# An antibody Fv against an anti-anti-sigma factor

The target was an anti-anti-sigma factor from Actinoplanes friuliensis, possibly a single domain of the protein.

Target sequence: MVRVTVSGDVDAGTAPMLDRALQQALDQGQDRLEIDLAGVTHFSCAGLVVLVQTAERCRGDFVVVRTAAAVRRLLRVLDPPPLPSASSEGVTAELRF

Starting Fv: VH: EVQLVESGGGLVKPGGSLKLSCTASGFTFSNYGMSWVRQTPEKRLEWVAFIDSDGSEKYYPDTVKGRFTISRDNAENTLYLQMSSLKSEDTAIYYCAREFFGLMDYWGLGTTLTVSS VL: DIQMTQSPSSLSASLGGRVTITCKASQDVDILLAWYQHKPGKGPRLLIHYAEYLRPGIPSRFSGSGSGRDYSFSISNLEPEDVATYYCLQSYQGFSFGAGTKLELK

Co-folded model of the target and the binder:
């Protein structure tokens, strides 16, 4: 499992950095990629496109484990699952924008 | 491979009831919201219900609100649509669709409901 | 509710040609707009999401563009397998489909 934690503004200027980090997470070949968006203060469609394109490339589970109000305004139809148990060793990355 | 298989369609008289099922495989069903969408005889597509991944939120358009109920059993990987007070306007092919970030990315082949006297 | 006005309702074009289909929303849908292909006896197939982003495995001769209320979908180098009905979908507020465009080859 790989977990990527994101904070700050996700917009057209920062989305390329998010895309690079998520591509690096996918390259680790884990069976589950978890995204924590609780620290996000602004989330535009540029960020949404990166998440969806990452999910389309992910061969395992792609899960948004936390959201924030800024993210929920855009993801009206997505309901994040409960946090998974820490049953396997994982890799984390933190992104601050 | 993602697969969605609808069943339970048939011929029903106006005012009747029917329950549709959709069995999912090839993905973790409990991670995804699900929708029912129908195609009318006029070939229009109409969204009729949405349920989130854990079943806590459900949404309907006004045309079916109060008559249709979406539900899911995550242990059985099955989506349901309970329809009551059926009208001739409900005649359609009913599809289940997997939702991800506002996208209906995978659809079944559909099951046909005919409401006729 | 958001109304989607899709044009034209039908069109006919030659192999190797190009067609363009439009959808206009009754309010801003902030690129939450998708394009589907539907053939009889099958479920709809997602081609393009978020106005312009091609789904993996969809040929590059399909394209989309637009913002706000106004969106376009084009097919270039038309092939026989492109005979289908095409729909736009907004997902900004609820879900609303365009009325569809039936594509035929001459």
């Amino acid at each position: 499992m790989v977990r990527v934690t994101v904070s700050g503004d996700v917009d057209a200027g920062t989305a390329p950095m998010l895309d690079r980090a998520l591509q690096q997470a996918l390259d680790q070949g884990q069976d589950r990629l978890e995204i924590d968006l609780a620290g996000v203060t602004h989330f535009s469609c540029a960020g949404l496109v990166v998440l969806v394109q990452t999910a389309e490339r992910c061969r395992g589970d792609f899960v948004v484990v936390r959201t924030a109000a800024a993210v929920r305004r855009l993801l009206r139809v997505l309901d994040p699952p409960p946090l998974p148990s820490a049953s396997s060793e994982g890799v984390t990355a933190e992104l601050r924008f | 491979e993602v697969q969605l298989v609808e069943s339970g369609g048939g011929l029903v008289k106006p005012g009747g009831s029917l329950k549709l099922s959709c069995t999912a495989s090839g993905f973790t069903f409990s991670n995804y919201g699900m929708s029912w969408v129908r195609q009318t005889p006029e070939k229009r597509l109409e969204w009729v219900a949405f349920i989130d991944s854990d079943g806590s939120e459900k949404y309907y358009p006004d045309t079916v609100k109060g008559r249709f109920t979406i539900s899911r059993d995550n242990a059985e990987n099955t989506l349901y649509l309970q329809m009551s007070s059926l009208k001739s306007e409900d005649t359609a092919i009913y599809y289940c669709a997997r939702e991800f970030f506002g996208l209906m990315d995978y659809w079944g082949l559909g099951t046909t409901l005919t409401v006729s006297s | 509710d958001i109304q989607m006005t899709q044009s034209p309702s039908s069109l006919s074009a030659s192999l190797g040609g190009r067609v363009t289909i439009t959808c206009k929303a009754s309010q801003d849908v902030d690129i939450l707009l998708a394009w589907y292909q539907h053939k009889p006896g099958k479920g709809p197939r997602l081609l393009i999401h978020y106005a312009e982003y091609l789904r993996p495995g969809i040929p590059s001769r399909f394209s989309g563009s637009g913002s706000g209320r106004d969106y376009s979908f084009s097919i270039s180098n038309l092939e026989p397998e492109d005979v289908a009905t095409y729909y736009c979908l907004q997902s900004y507020q609820g879900f609303s489909f365009g009325a569809g465009t039936k594509l035929e080859l001459k």

The site centered on a largely hydrophobic helical face, from target Cys45 to Glu56, bordered by a strand carrying Asp61 to Val64 and a loop around Leu75. Numbering runs sequentially along each chain, not by an antibody scheme.

All structures were modeled, and every statement about binding is a prediction from those models, not a measurement. Each design was compared with the parent sequence, the best so far, and its mutations were kept only if it was predicted to improve on it.

## CDR-H3 and the flanking loops

The first design combined heavy-chain F50Q + F100K with light-chain P56S + S91G. Phe100 had rested on target Ala55 and Phe62, and Pro56 on Glu56; the other two made no steady contact. Predicted binding was greatly reduced, and no reliable pose emerged. Burying lysine's charge against a nonpolar patch may have been costly, although any of the four could have contributed.

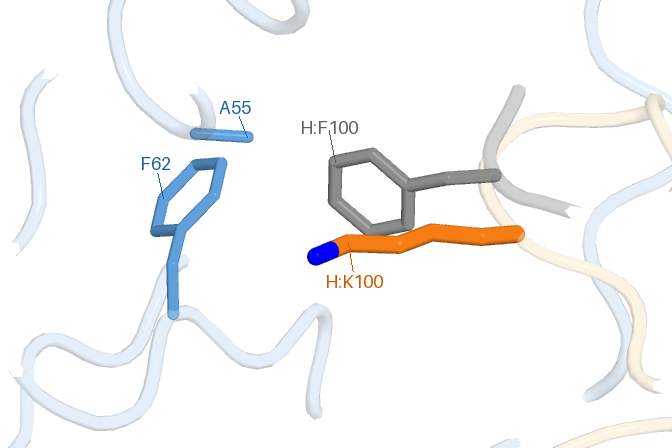
Heavy-chain F100K beside target Ala55 and Phe62, with the old side chain gray, the new one orange and target residues blue. The close-ups each come from a single predicted structure, whose polar contacts are dashed; the text goes by what most predictions agree on, which may be fewer bonds.

Heavy-chain F50M and light-chain F95Y replaced two phenylalanines that lacked steady target contacts. The result was a predicted gain, and this became the parent sequence. Met50 lay against target Val77 and Leu78, while Tyr95 grazed Val77, so the pair probably helped by engaging that hydrophobic loop.

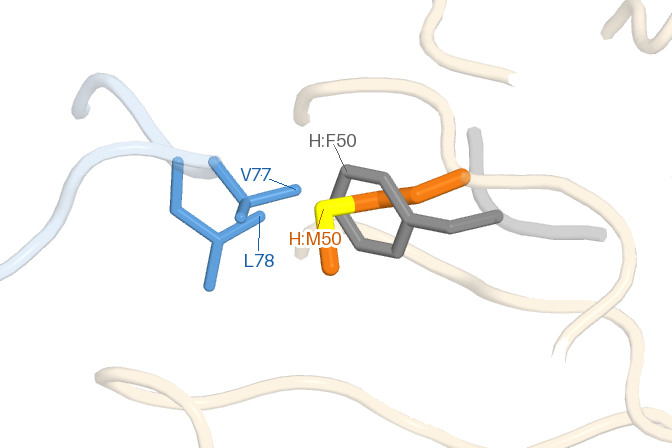
Heavy-chain F50M with target Val77 and Leu78.

Next, heavy-chain M50F removed that methionine, while light-chain R55F replaced an arginine that brushed target Glu56. This design was expected to be a much weaker binder. Its placement was too uncertain for contacts to explain the loss.

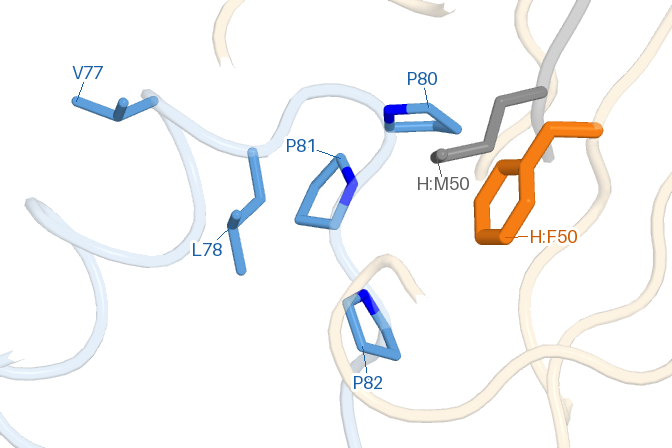
Heavy-chain M50F with target Val77, Leu78 and Pro80 to Pro82.

Heavy-chain F100L + D105N altered a ring lying on target Val52, Ala55 and Phe62, and an aspartate with no steady partner. Predicted binding was unchanged. Leu100 met Ala55 and Glu56. Target Glu56 gained a hydrogen bond from Asn105 and a contact with light-chain Arg55 but lost its bond to light-chain His49, apparently an even trade.

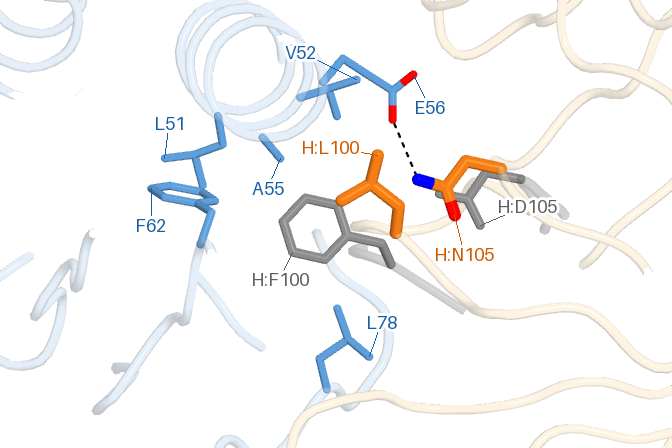
Heavy-chain F100L + D105N near target Val52, Ala55, Glu56 and Phe62.

Heavy-chain N31L + F100L was then joined to light-chain I31N + S91L. Asn31 had touched target Val63, Phe100 the same patch as before, and Ile31 Cys45; Ser91 had no steady contact. The combination was expected to enhance affinity and was carried forward. Heavy-chain Leu31 spanned Asp61 and Val63, and Leu100 covered Val52 and Ala55. Light-chain Asn31 and Leu91 only skimmed Cys45 and Arg76, respectively. Broader packing on the strand may have helped, but no mutation was isolated.

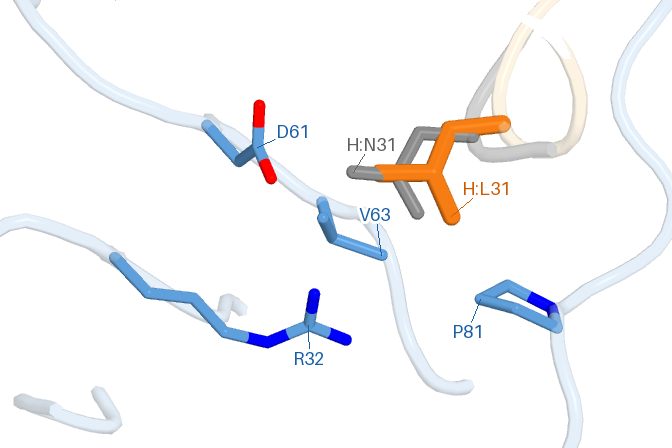
Heavy-chain N31L with target Asp61 and Val63.

Heavy-chain F101Y + G102F came with light-chain Y53F + P56V. Phe101 had nestled among target Leu51, Val52, Phe62, Val64 and Leu75, while Gly102 had no steady contact. Tyr53 touched Val49, and Pro56 touched Glu56. A predicted loss followed, even though the old contacts survived, Tyr101 added Leu78, and Phe102 lay along Leu74 to Val77. One possible cost was burying a hydroxyl in a nonpolar pocket.

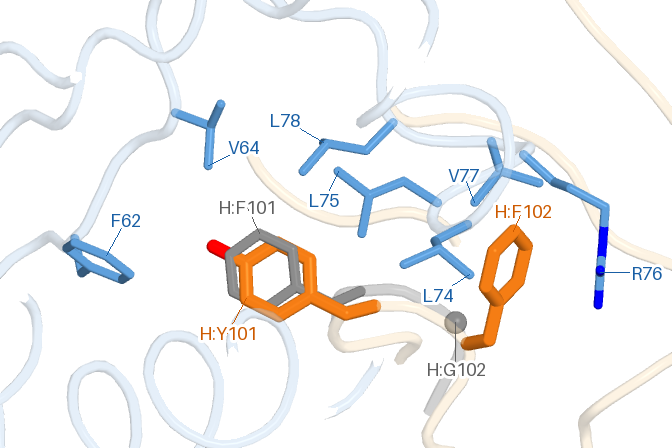
Heavy-chain F101Y + G102F with target Phe62, Val64 and Leu74 to Leu78.

Heavy-chain L31N + L100D exchanged the leucines on target Asp61 and Val63 and on Val52 and Ala55. Predicted binding fell sharply, leaving no dependable pose. Asparagine had already served at position 31, so suspicion fell on Asp100, a charge directed at nonpolar residues near acidic Glu56.

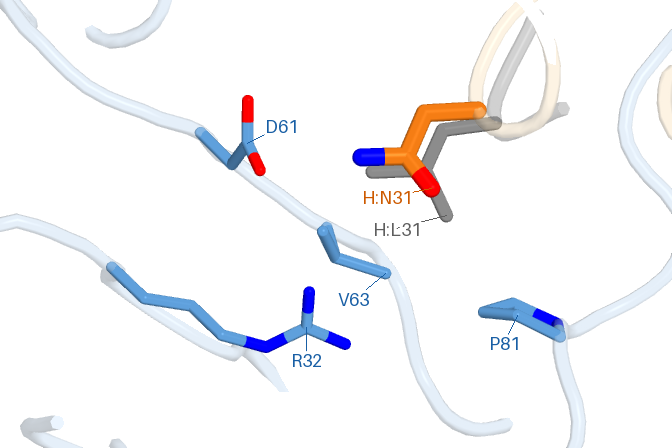
Heavy-chain L31N, laid onto the parent's pose, near target Asp61 and Val63.

## The target loop and the helical face

Heavy-chain M50F + E99V was paired with light-chain D30N + G94R. Met50 by now only grazed target Arg76, and Asp30 grazed Cys45; Glu99 and Gly94 had no steady partners. Expected to be a stronger binder, this design became the parent sequence. Phe50 and Arg94 both met Val77, and light-chain Leu32 gained Leu74. Asn30 brushed Cys45 and Leu74, while Val99 made no lasting contact. Better loop coverage or the removal of two negative charges could explain the gain.

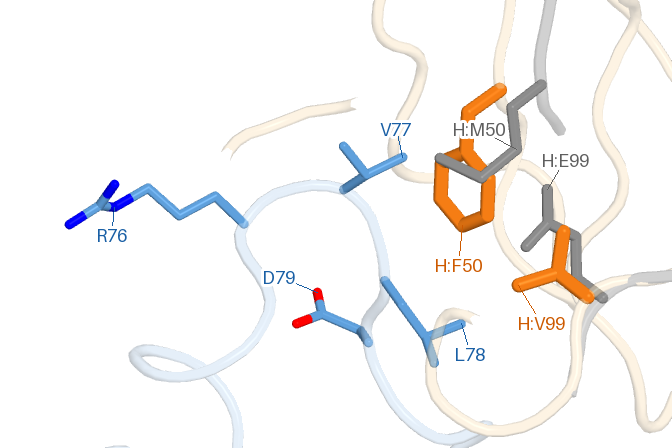
Heavy-chain M50F + E99V near target Arg76 to Asp79.

Heavy-chain V99F enlarged that valine, and light-chain Y50F took the hydroxyl from a ring covering target Cys45, Leu48, Val49 and Val52. Predicted affinity held level. The pose shifted, and light-chain Phe50 kept all of these but Cys45. Heavy-chain Phe99, Phe50 and Tyr59 reached Pro80, perhaps offsetting contacts lost at Val77 and Leu74.

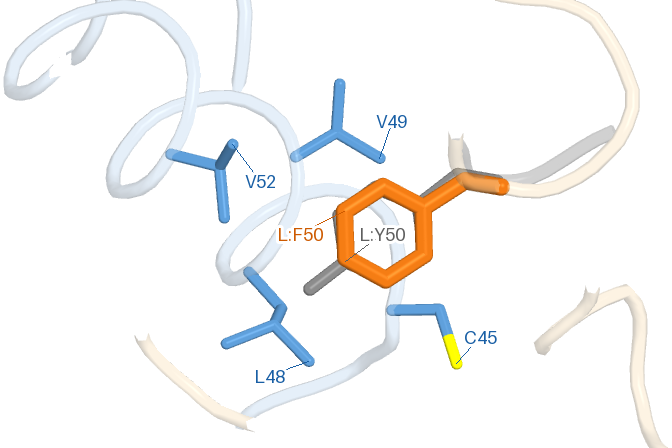
Light-chain Y50F with target Cys45, Leu48, Val49 and Val52.

Heavy-chain L31F and light-chain Y50R changed the leucine on target Asp61 and Val63 and the same helix-covering tyrosine. The outcome was a large predicted loss, without a trustworthy pose. Arginine probably suited the hydrophobic helix poorly, though a ring at position 31 may also have crowded the strand.

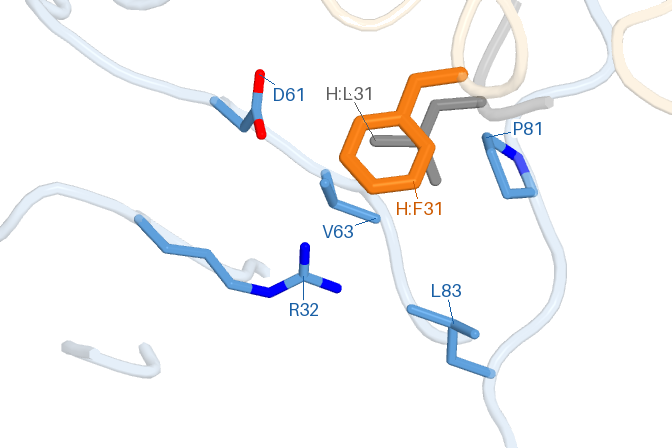
Heavy-chain L31F near target Arg32, Asp61 and Val63.

Arginine entered both chains through heavy-chain L31R and light-chain N31R, replacing the strand-bound leucine and an asparagine that skimmed target Cys45. This was expected to reduce affinity. Heavy-chain Arg31 kept Val63 but approached target Arg32, suggesting repulsion, and light-chain Arg31 found no steady partner. Heavy-chain Phe50 also lost Val77.

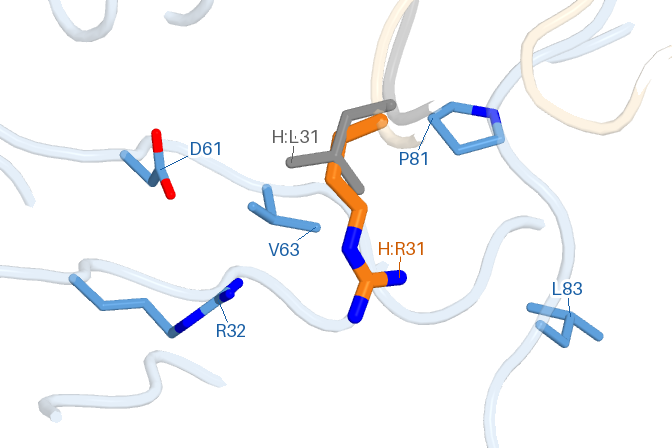
Heavy-chain L31R with target Arg32, Asp61 and Val63.

Light-chain Y53E + Y92N replaced one tyrosine on target Val49 and another lightly touching Leu74 and Arg76. Predicted binding stayed about the same. Glu53 still reached Val49, Asn92 lost contact, and light-chain His49 gave up its hydrogen bond to Glu56. Neither ring seemed essential in this parent.

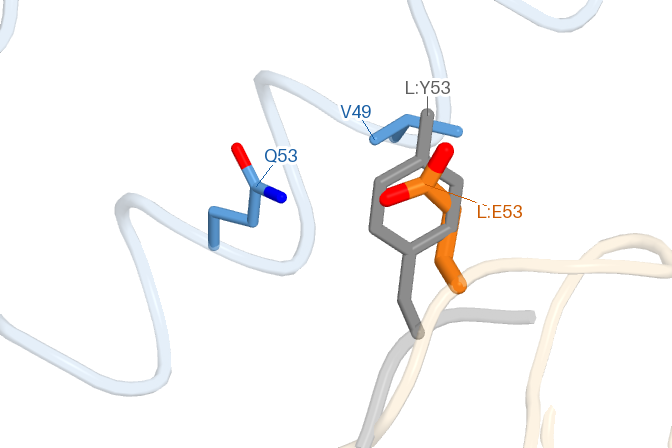
Light-chain Y53E with target Val49 and Gln53.

Heavy-chain F50L + D54E accompanied light-chain L32Y + Y92Q. Phe50 had rested on target Val77 and Leu32 on Leu74 and Leu75; Asp54 brushed Pro82, and Tyr92 brushed Leu74 and Arg76. The design was expected to be a far weaker binder. In a shifted pose, Tyr32 met Cys45, Leu48 and Leu74, while the other three new residues had no steady contacts. The bulkier tyrosine may have pushed the Fv away from the loop.

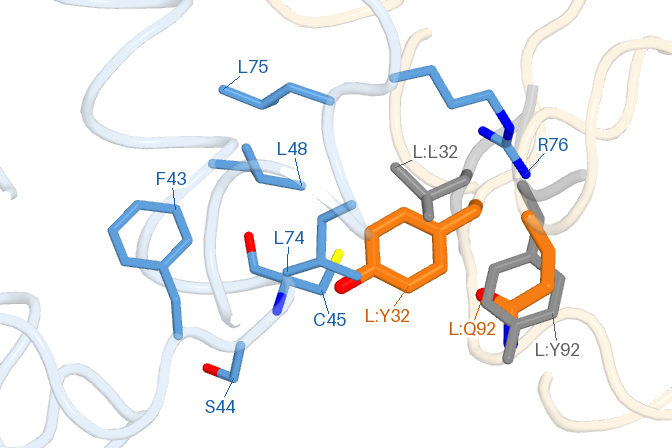
Light-chain L32Y + Y92Q near target Cys45, Leu48 and Leu74 to Arg76.

Heavy-chain G102H added a side chain where glycine had skimmed target Leu75 and Leu78, and light-chain Y50I replaced the tyrosine spanning Cys45 to Val52. There was no clear predicted change. His102 lay against Leu75 and Val77 and hydrogen-bonded to the Arg76 backbone, while Ile50 kept Cys45, Leu48 and Val49 but lost Val52. Gains and losses may have canceled.

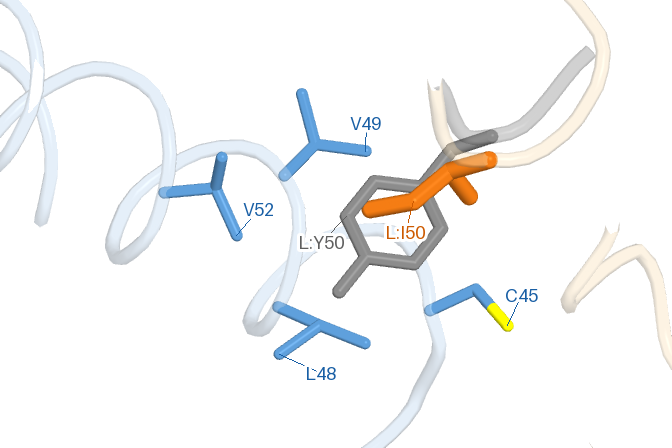
Light-chain Y50I with target Cys45, Leu48, Val49 and Val52.

Heavy-chain L31N and light-chain R94G reverted the residues on target Asp61 and Val63 and on Val77. Predicted binding was essentially unaltered. Asn31 only grazed the strand, and Gly94 lost Val77, so neither contact appeared crucial. This strengthened the case against Asp100 in the earlier L31N + L100D design.

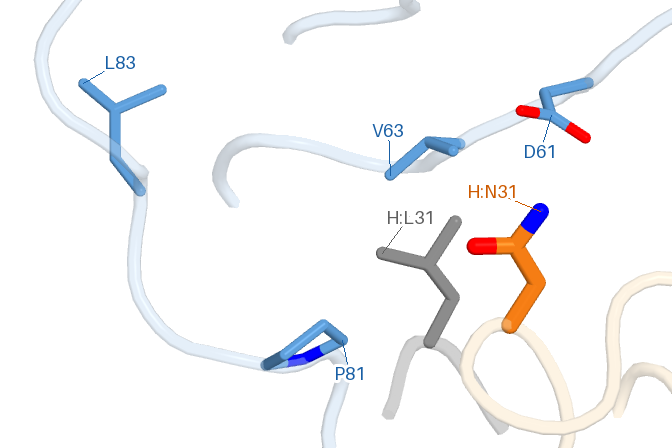
Heavy-chain L31N with target Asp61 and Val63.

## Around target Glu56 and the edges of the site

Light-chain R55F + R94G removed one arginine that brushed target Glu56 and another that lay on Val77. Predicted binding was improved, and both mutations were kept. Phe55 settled against Val52 and Glu56, while Gly94 grazed Val77. Glu56 traded its bond with light-chain His49 for a salt bridge to heavy-chain Arg98 and a hydrogen bond to heavy-chain Tyr106, though it also neared heavy-chain Asp105. Added helix packing was a plausible cause, but it evidently depended on context, since R55F had earlier accompanied a large predicted loss.

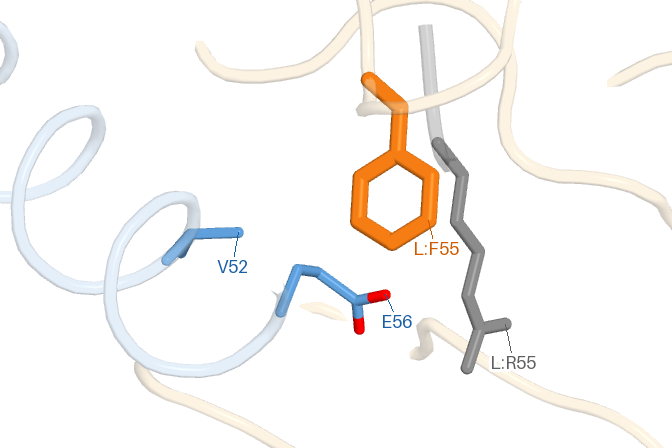
Light-chain R55F with target Val52 and Glu56.

Heavy-chain Y106I removed the tyrosine that touched and hydrogen-bonded to target Glu56, and light-chain L54P changed a residue with no steady contact. The pair was expected to enhance affinity and gave the next parent sequence. Neither new residue held a target contact, and heavy-chain Leu103 lost Val52, so the contacts left this gain unexplained.

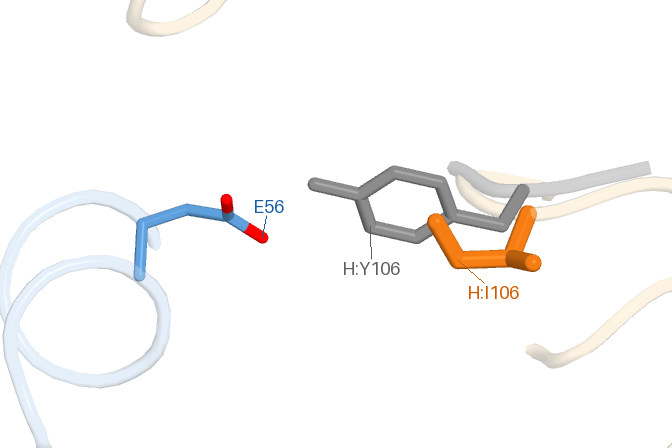
Heavy-chain Y106I near target Glu56.

Heavy-chain L31Y + G102V was combined with light-chain P56N + Y95W. Leu31 had covered target Asp61 and Val63, and Gly102 had skimmed Val77 and Leu78. Pro56 lay on Gln53 and Glu56, and Tyr95 on Val77. Predicted affinity dropped steeply, and no credible pose was found. Three of the side chains grew, making crowding a possible cause.

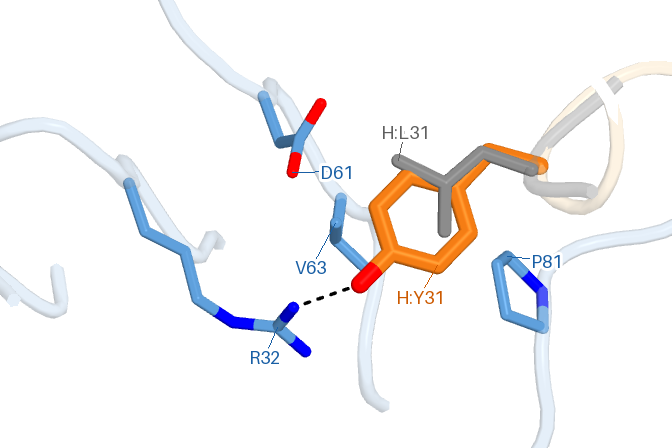
Heavy-chain L31Y near target Arg32, Asp61 and Val63.

## The interface as a whole

The best design was the one that introduced heavy-chain Y106I and light-chain L54P, and it was expected to be a far stronger binder than the starting Fv. Altogether it carried heavy-chain N31L + E99V + F100L + Y106I and light-chain D30N + I31N + L54P + R55F + S91L + F95Y.

Final sequence: VH: EVQLVESGGGLVKPGGSLKLSCTASGFTFSLYGMSWVRQTPEKRLEWVAFIDSDGSEKYYPDTVKGRFTISRDNAENTLYLQMSSLKSEDTAIYYCARVLFGLMDIWGLGTTLTVSS VL: DIQMTQSPSSLSASLGGRVTITCKASQDVNNLLAWYQHKPGKGPRLLIHYAEYPFPGIPSRFSGSGSGRDYSFSISNLEPEDVATYYCLQLYQGYSFGAGTKLELK

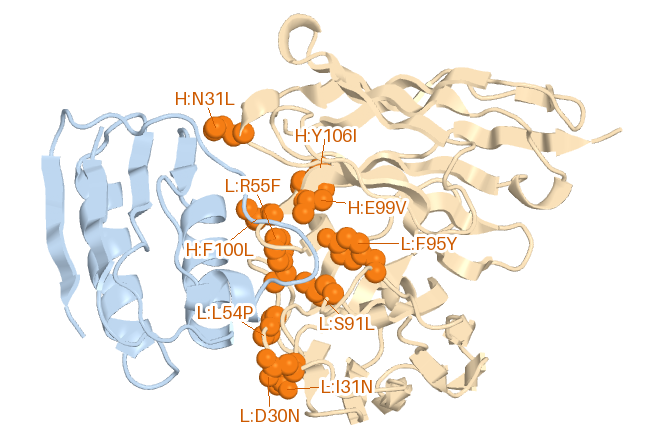
The final complex, with the target pale blue, the binder pale orange and side chains that differ from the start as orange spheres.

The predictions favored a mainly hydrophobic interface. Heavy-chain Phe101 filled the pocket formed by target Leu51, Val52, Phe62, Val64 and Leu75, with leucine or phenylalanine beside it at position 100. Light-chain Tyr50 covered the helix from Cys45 to Val52, where phenylalanine and isoleucine were also tolerated, and light-chain Phe55 and Pro56 extended that cover to Glu56. Light-chain Leu32, Tyr92 and Tyr95, with heavy-chain Phe50, held the loop from Leu74 to Leu78. On the strand, heavy-chain Thr28 hydrogen-bonded to Asp61, and a modest leucine or asparagine suited heavy-chain position 31.

The predictions disfavored designs with a charge at heavy-chain 100, arginine at light-chain 50, or arginine or an aromatic ring at heavy-chain 31. They also disfavored those with tyrosine at heavy-chain 101 or light-chain 32, or without light-chain Pro56. Because these mutations all came in combinations, each remained a suspect rather than a proven cause. Extra contacts alone did not ensure a predicted gain, and no single hydrogen bond to target Glu56 appeared necessary.